Side-chain changes in a minibinder against cytidine deaminase

The target was cytidine deaminase: MRITRDEMLMMMAHVSAGRGTCLRLRVGAVIAIESRVVSQGYNGSPAGEPHCTPESCNPSSPCTRTIHAEVNAINWAKAYGIIDLSKATLYVTDSPCMACSQEIYAAGIRNVVYDREYRIRTGIEWLLEKGVQVSQCSISLATVASCVTLRTTPACRE

The starting minibinder was: SREVEEMRRFGERNSRSETRRMFKIFLRELMREYGERFDENDANYAIKIFDKKGFEAALRLVQ

This is the structural model for those sequences.
Amino acid sequence: MRITRDEMLMMMAHVSAGRGTCLRLRVGAVIAIESRVVSQGYNGSPAGEPHCTPESCNPSSPCTRTIHAEVNAINWAKAYGIIDLSKATLYVTDSPCMACSQEIYAAGIRNVVYDREYRIRTGIEWLLEKGVQVSQCSISLATVASCVTLRTTPACRE
Amino acid sequence: SREVEEMRRFGERNSRSETRRMFKIFLRELMREYGERFDENDANYAIKIFDKKGFEAALRLVQ
Repeated sequence: MRITRDEMLMMMAHVSAGRGTCLRLRVGAVIAIESRVVSQGYNGSPAGEPHCTPESCNPSSPCTRTIHAEVNAINWAKAYGIIDLSKATLYVTDSPCMACSQEIYAAGIRNVVYDREYRIRTGIEWLLEKGVQVSQCSISLATVASCVTLRTTPACRE
Repeated sequence: SREVEEMRRFGERNSRSETRRMFKIFLRELMREYGERFDENDANYAIKIFDKKGFEAALRLVQ
């Protein structure tokens, strides 16, 4: 079965999440216009700052060290001269929090697609109230496996 | 969760003003628990929804 464009772009957001440096949660994001990627991001320490380690990460207190995947993707799109995001769709692996939702809206993005729903729904509901289209595209392990053939052992013609 | 269900039961047995006060305390505990993933912006929005749409609508934001 051919995967949809949403599935493809969400899988690419998950691939970006694989670069995440946060020990708590790895999040990935992709910005697409007409189903073509114009930017990507993952959560991580600010440029020039050390990556998180078990010693520097205190899970019992708020994290102030990392920048969210959505914001990184938006910032890079702007840095490379993409000024008009009104026709863009943001694909993010986990539903955005309130702070990220406000950044998404301020950037002009009016279409958001997420895979995993975060328990806190304030961001999603705020975006919906502002008239943003928000939808879910779930990616299963079976869907990923159907798209990729990885060589685990050299093929033997015997 | 247990905390959400306890808050719901509190709202069923108490006035709107008492429920609002307890809900603000509940939201502060969530801010402590979730850190960057639930901050003042989230809490303020939840209170706005409480005032505009009622307790059950606000509580669904944090289930």

All structures and binding effects described here were computed, and none was measured.

Candidate 1 combined E36G, in the loop after binder helix 2, with N41L in helix 3, and computed binding stayed about level. Glycine gave up the hydrogen bond from Glu36 to target His68. Leucine lost the hydrogen bond from Asn41 to target Gln102, but kept contact with target Met98 and reached the neighbouring Ala99. A polar loss and a hydrophobic gain may have cancelled. The starting design remained the current lead.

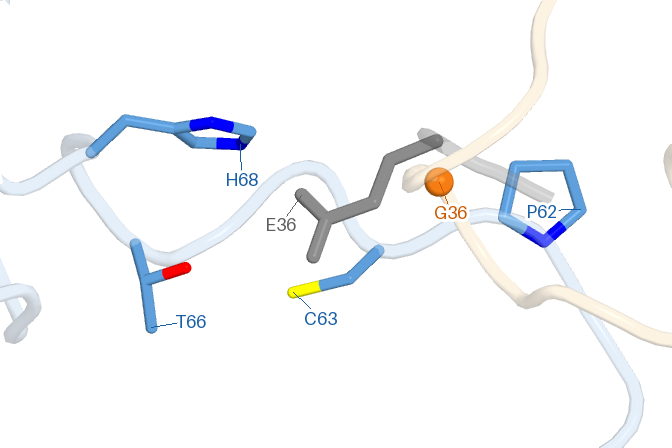
E36G is shown with the old side chain in gray, the new residue in orange, and target Pro62, Cys63, Thr66 and His68 in blue. Only one of the repeated predictions is pictured each time, with dashes for its possible hydrogen bonds; a bond that most other predictions lack is treated as absent in the text.

Candidate 2 carried V4E in helix 1 and K48R in helix 3. Computed binding went up. Val4 had only grazed target Arg119, as Lys48 had target Glu129, and neither replacement made a lasting contact. Both new charges complemented those target residues, but the contacts did not explain the gain. Both changes passed into the current lead.

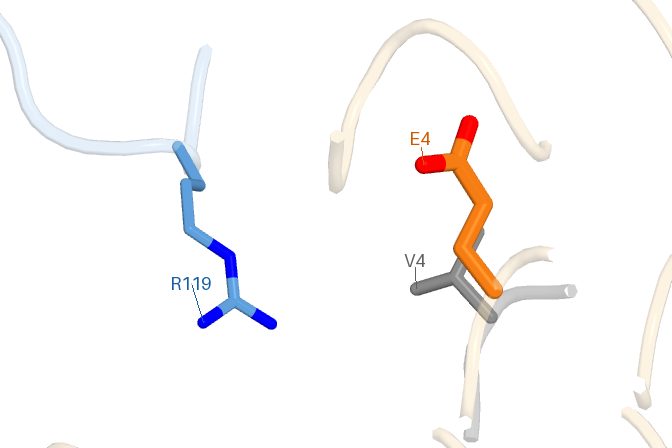
V4E is shown with target Arg119.

Candidate 3 introduced V62M at the end of helix 4 and Q63E at the C-terminus, and computed binding fell sharply. Val62 had rested against target Ile120, while Gln63 had brushed target Arg119. The variant could not be placed reliably on the target. The longer methionine may have fitted poorly, although its effect could not be separated from that of the added charge.

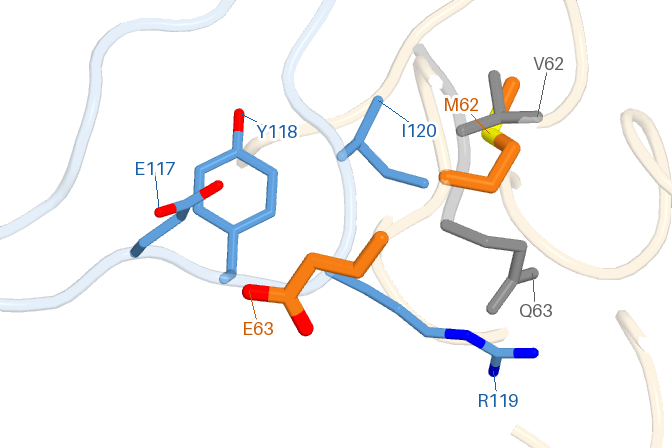
V62M and Q63E are shown with target Glu117, Tyr118, Arg119 and Ile120.

In candidate 4, Y34H in helix 2 was paired with V62T. Computed binding went far down. Both Tyr34 and Val62 had lain against target Ile120, and the variant had no dependable bound arrangement. Histidine is smaller and more polar than tyrosine, and threonine replaces a valine methyl with a hydroxyl, so the pair probably weakened the nonpolar cover over that isoleucine.

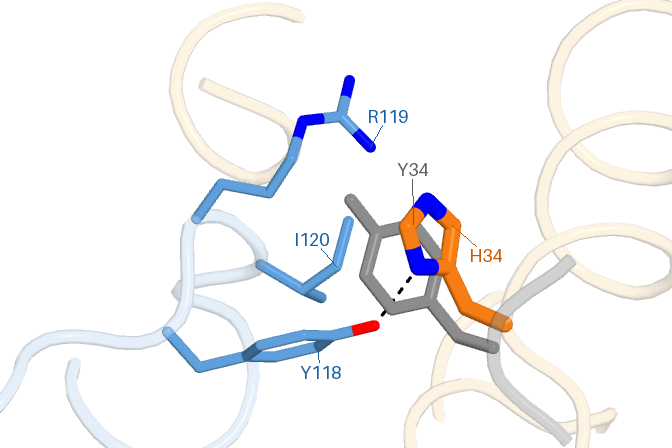
Y34H is shown with target Tyr118, Arg119 and Ile120.

Candidate 5 made the single change Y34D, which sent computed binding steeply down. A short, charged side chain replaced the ring that had covered target Ile120, and the binder's placement became uncertain. This isolated position 34 as sensitive, plausibly because a large aromatic group shielded nonpolar surface where a carboxylate would be costly to bury.

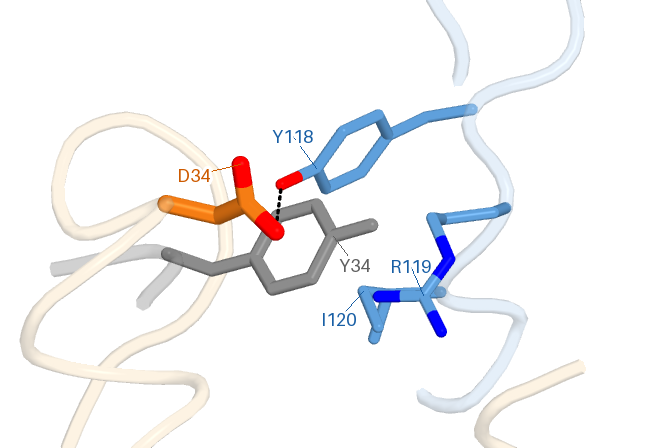
Y34D is shown with target Tyr118, Arg119 and Ile120.

Candidate 6 placed L61W in helix 4, and computed binding dropped by a wide margin. Leu61 had formed a backbone-to-backbone hydrogen bond with target Arg121 while fitting against target Thr122 and Glu125. No trustworthy complex emerged with tryptophan. Its bulky ring may have prevented the close approach that the two backbones needed.

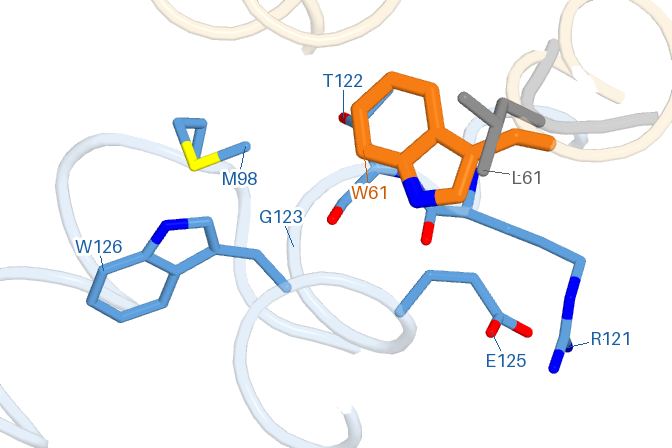
L61W, laid onto the earlier design's pose, is shown with target Arg121, Thr122, Glu125 and Trp126.

Candidate 7 joined the loop change E36D to L61W. Computed binding again went far down. Glu36 had leaned on target His68 and hydrogen-bonded to it, but the variant's contacts could not be assigned with confidence. Because L61W alone had caused a large loss, little could be learned about the shorter acid.

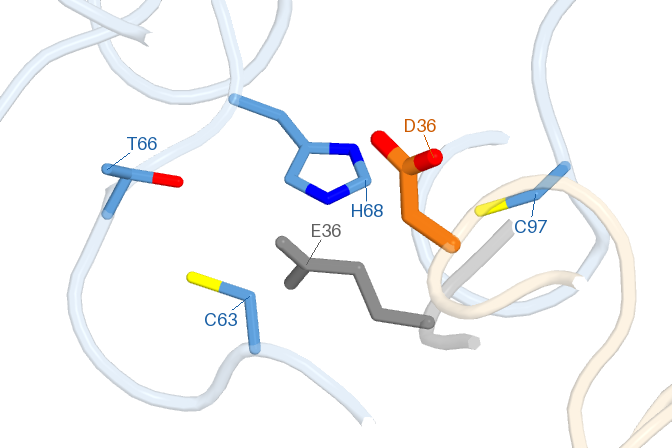
E36D, laid onto the earlier design's pose, is shown with target Cys63, Thr66, His68 and Cys97.

With S1E at the N-terminus and R37Y in the loop after helix 2, candidate 8 showed a large fall in computed binding. Ser1 had lightly touched target Arg119, and Arg37 had lain along target Tyr118. The variant had no well-defined position on the target. A rigid ring may have substituted poorly for the flexible, cationic arginine, but neither change was tested alone.

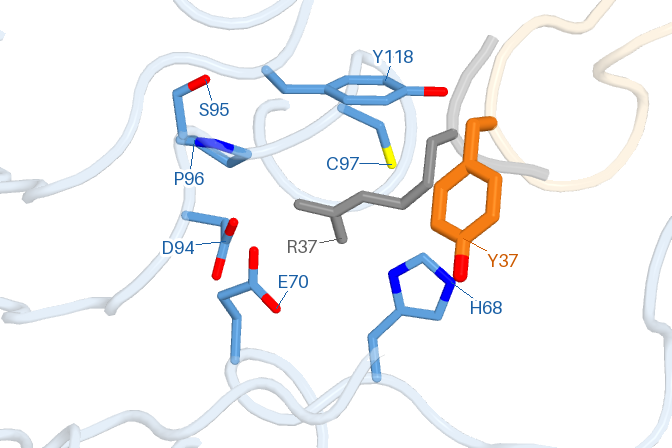
R37Y is shown with target His68, Glu70, Asp94 and Tyr118.

Candidate 9 altered adjacent loop residues through R37G and F38W, and computed binding went down. Gly37 lost the contact with target Tyr118 and made a backbone hydrogen bond to target His68. Whereas Phe38 had contacted target Ile120, Trp38 also reached target Pro96, Cys97 and Tyr118. Binder Leu30 and Met31 settled onto that isoleucine as Val62 left it, and binder Glu3 paired with target Arg119. The added contacts apparently did not compensate for this rearrangement or for a more flexible loop.

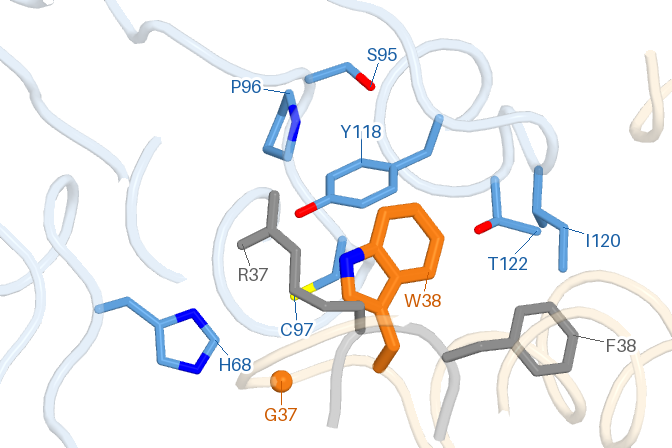
F38W and R37G are shown with target His68, Pro96, Cys97, Tyr118 and Ile120.

Candidate 10 combined E36G with V62I. Computed binding declined. Glycine removed both the hydrogen bond and the packing against target His68, leaving only a faint contact with target Cys63. Ile62 still met target Ile120, while binder Glu3 gained a salt bridge to target Arg119 and binder Gln63 a contact with target Arg121. Losing the histidine contact was a plausible cause, though isoleucine's extra bulk could also have contributed.

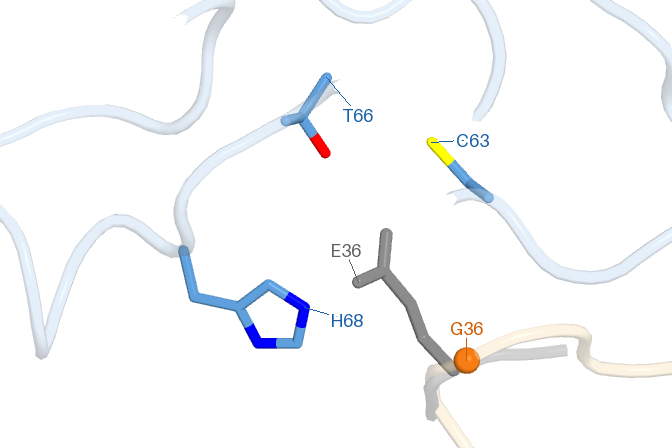
E36G is shown with target Cys63, Thr66 and His68.

Candidate 11 carried E33D in helix 2 and R60Y in helix 4, and computed binding went down. Asp33 lost the marginal contact of Glu33 with target Arg119. Tyr60 lay against target Arg121 and hydrogen-bonded to it, where Arg60 had hardly touched it. Meanwhile, binder Tyr34 left target Ile120 and formed a hydrogen bond to target Arg119. The contacts gave no clear reason for the decline.

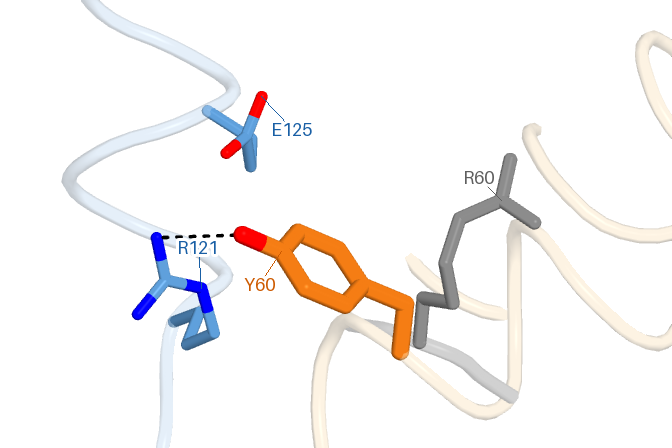
R60Y is shown with target Arg121 and Glu125.

Candidate 12 made two conservative changes, E3D in helix 1 and R32K in helix 2. Computed binding rose. Neither original residue had engaged the target steadily, but Asp3 formed a salt bridge with target Arg119, and Lys32 skimmed target Pro59 and Ser60. Binder Arg37 also reached target Leu25, while binder Tyr34 came off target Ile120, so that particular contact was apparently dispensable. The shorter acid may have positioned its charge well, although salt bridges from position 3 had also appeared in candidates that declined. Both changes entered the current lead.

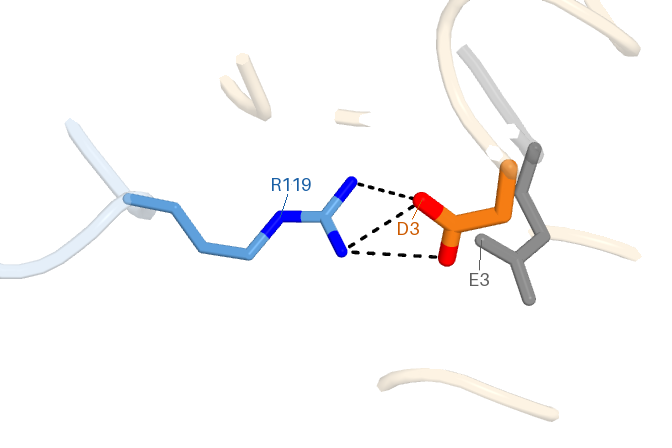
E3D is shown with target Arg119.

In candidate 13, D39V in the loop before helix 3 accompanied Q63H, and computed binding went sharply down. Val39 lost the slight contact of Asp39 with target Ala99. His63 still touched target Arg121 and hydrogen-bonded to target Arg119, but no longer through the backbone-to-backbone pairing of Gln63. Binder Tyr34 gained a hydrogen bond to Arg119 as binder Ser1 lost its own, and binder Glu36 disengaged from target His68. Either change could have caused these wider shifts, valine perhaps by restricting the loop's backbone.

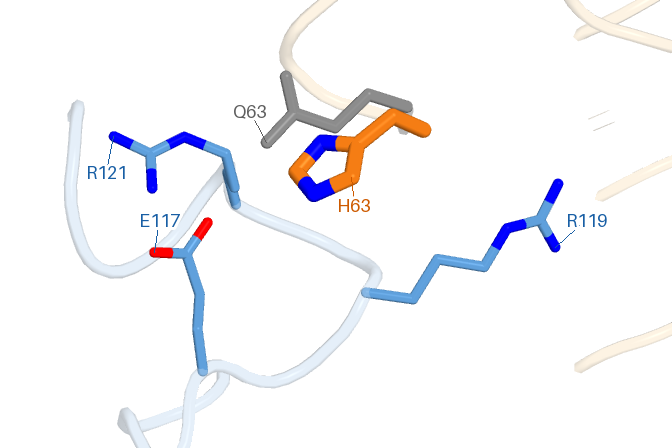
Q63H is shown with target Glu117, Arg119 and Arg121.

Candidate 14 paired Y34Q with R37Y. Computed binding fell. Gln34 offered a hydrogen bond to target Tyr118 in place of the ring's packing against target Tyr118 and Arg119. Tyr37 contacted target His68 and Tyr118, but lacked the arginine's backbone hydrogen bond to the latter and its contact with target Leu25. Binder Ser1 and Asp3 also released target Arg119, and binder Glu36 lost its hydrogen bond to target His68. The result fitted the earlier losses at positions 34 and 37 without distinguishing between them.

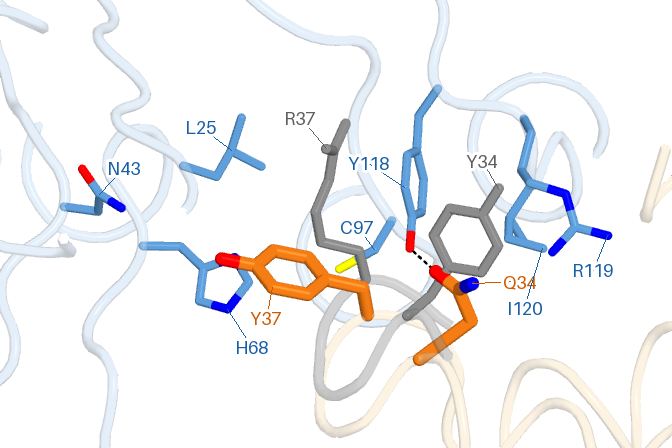
R37Y and Y34Q are shown with target Leu25, His68, Tyr118 and Arg119.

Candidate 15 combined E4V, a return to the starting residue, with N41L, and computed binding went up. Position 4 only grazed target Arg119 with either side chain. Leu41 extended the asparagine's contact with target Met98 to Ala99, and binder Tyr45 gained packing against target Glu125. Leucine plausibly suited this nonpolar patch of target helix, a benefit that E36G might have masked in candidate 1, although N41L was never tested alone. Both changes were carried into the current lead.

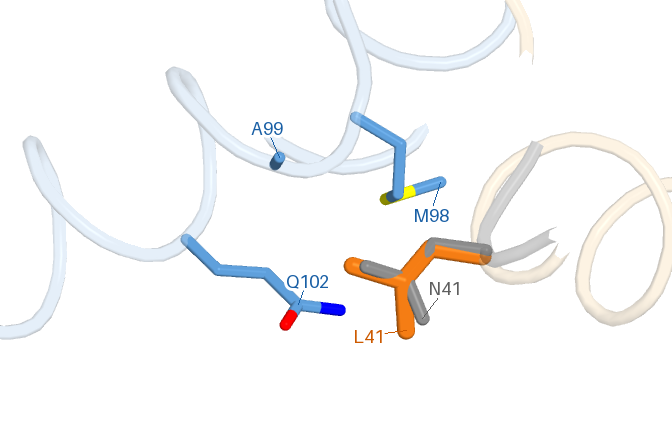
N41L is shown with target Met98, Ala99 and Gln102.

Candidate 16 introduced V4Y in helix 1 and L30I in helix 2. Computed binding dropped steeply. Both positions remained peripheral, with residue 4 near target Arg119 and residue 30 near target Arg119 and Ile120. Binder Arg37, however, left target Leu25, engaged target His68 and formed a salt bridge with target Glu70. These contacts did not account for so large a loss, which may have reflected disturbed packing within the binder.

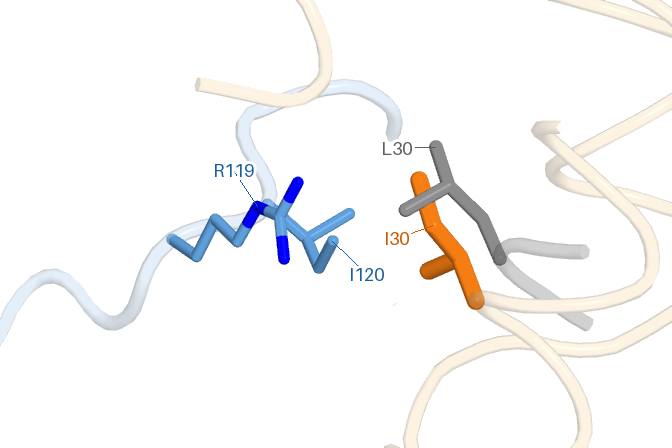
L30I is shown with target Arg119 and Ile120.

Candidate 17 made the single loop change D39S, and computed binding went up. Asp39 had just reached target Ala99, whereas Ser39 had no persistent partner on the target, so no new contact explained the gain. A small, neutral, polar residue may have suited the entry into helix 3 better than charged aspartate or branched, nonpolar valine. This candidate became the current lead.

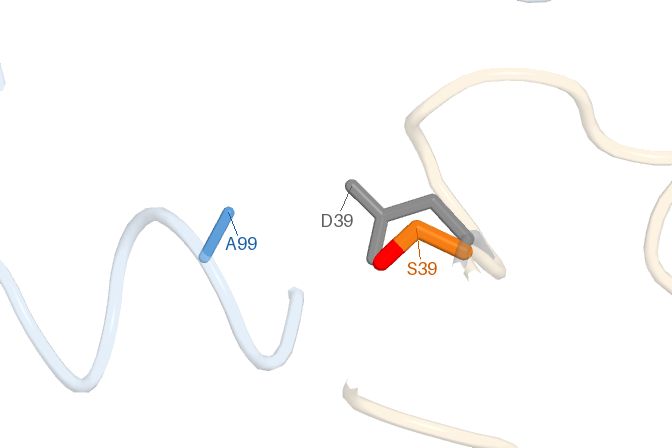
D39S is shown with target Ala99.

Candidate 18 combined S1E with E36M, and computed binding went down. Glu1 lost the hydrogen bond from Ser1 to target Arg119 and formed no salt bridge in its place. Met36 kept the contact of Glu36 with target Cys63 and added target Thr66 and His68. The broader packing may have been outweighed by the lost hydrogen bond or by removal of the loop's charge. Neither change was kept.

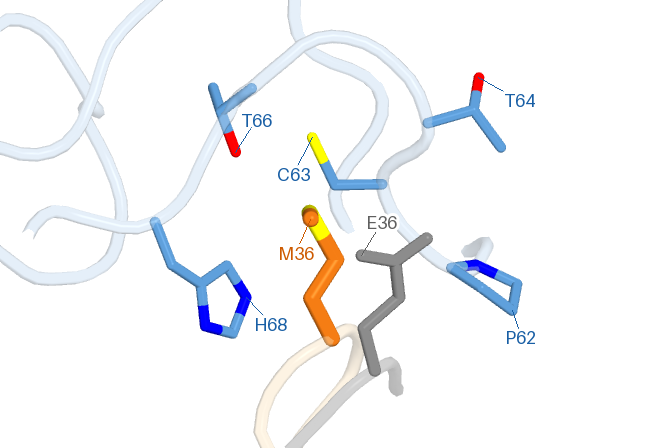
E36M is shown with target Cys63, Thr66 and His68.

The best design overall was candidate 17, which differed from the start by E3D, R32K, D39S, N41L and K48R. Its computed binding was far above that of the starting design, and its interface was predicted with confidence. Its sequence was: SRDVEEMRRFGERNSRSETRRMFKIFLRELMKEYGERFSELDANYAIRIFDKKGFEAALRLVQ

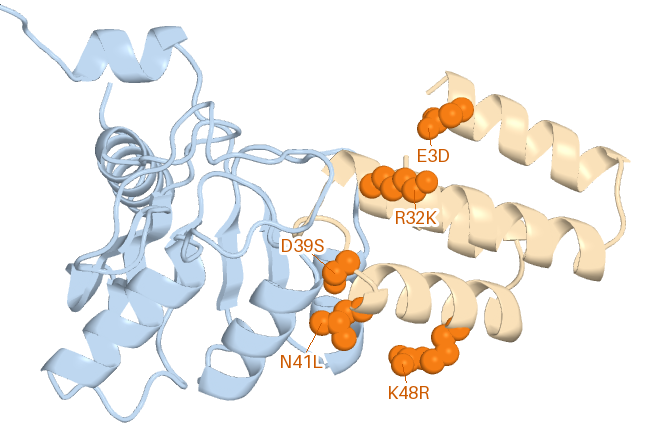
The whole final complex is shown with the target in pale blue, the binder in pale orange and the side chains that differ from the start as orange spheres.

The predictions favored a binder that enclosed the target segment from Tyr118 to Thr122. On the binder, this meant aromatic Tyr34 against target Tyr118 and Arg119, long, flexible Arg37 against target Leu25 and Tyr118, and hydrophobic Phe38 and Val62 against target Ile120. Binder residues 61 to 63 added backbone hydrogen bonds with target Arg119 and Arg121, with moderately sized leucine preferred at 61. A small hydroxyl at binder position 1 and a short acid at 3 also engaged target Arg119, and glutamate was retained at 36, beside target Cys63.

On binder helix 3, the favored design placed nonpolar Leu41 against target Met98 and Ala99. Binder Asp42 hydrogen-bonded to target Thr122 and the backbone of Met98, while binder Tyr45 covered target Met98, Thr122, Glu125 and Trp126 and hydrogen-bonded to Glu129, although neither position was varied. Just before this helix, serine was preferred at 39.

The predictions argued most directly against aspartate at binder position 34 and tryptophan at 61. Paired changes suggested, less firmly, avoiding smaller polar residues at 34, glutamate at 1 and replacements at 36 to 38, 62 or 63. Computed binding rose through modest changes around a preserved core, and additional contacts alone were a poor guide to improvement.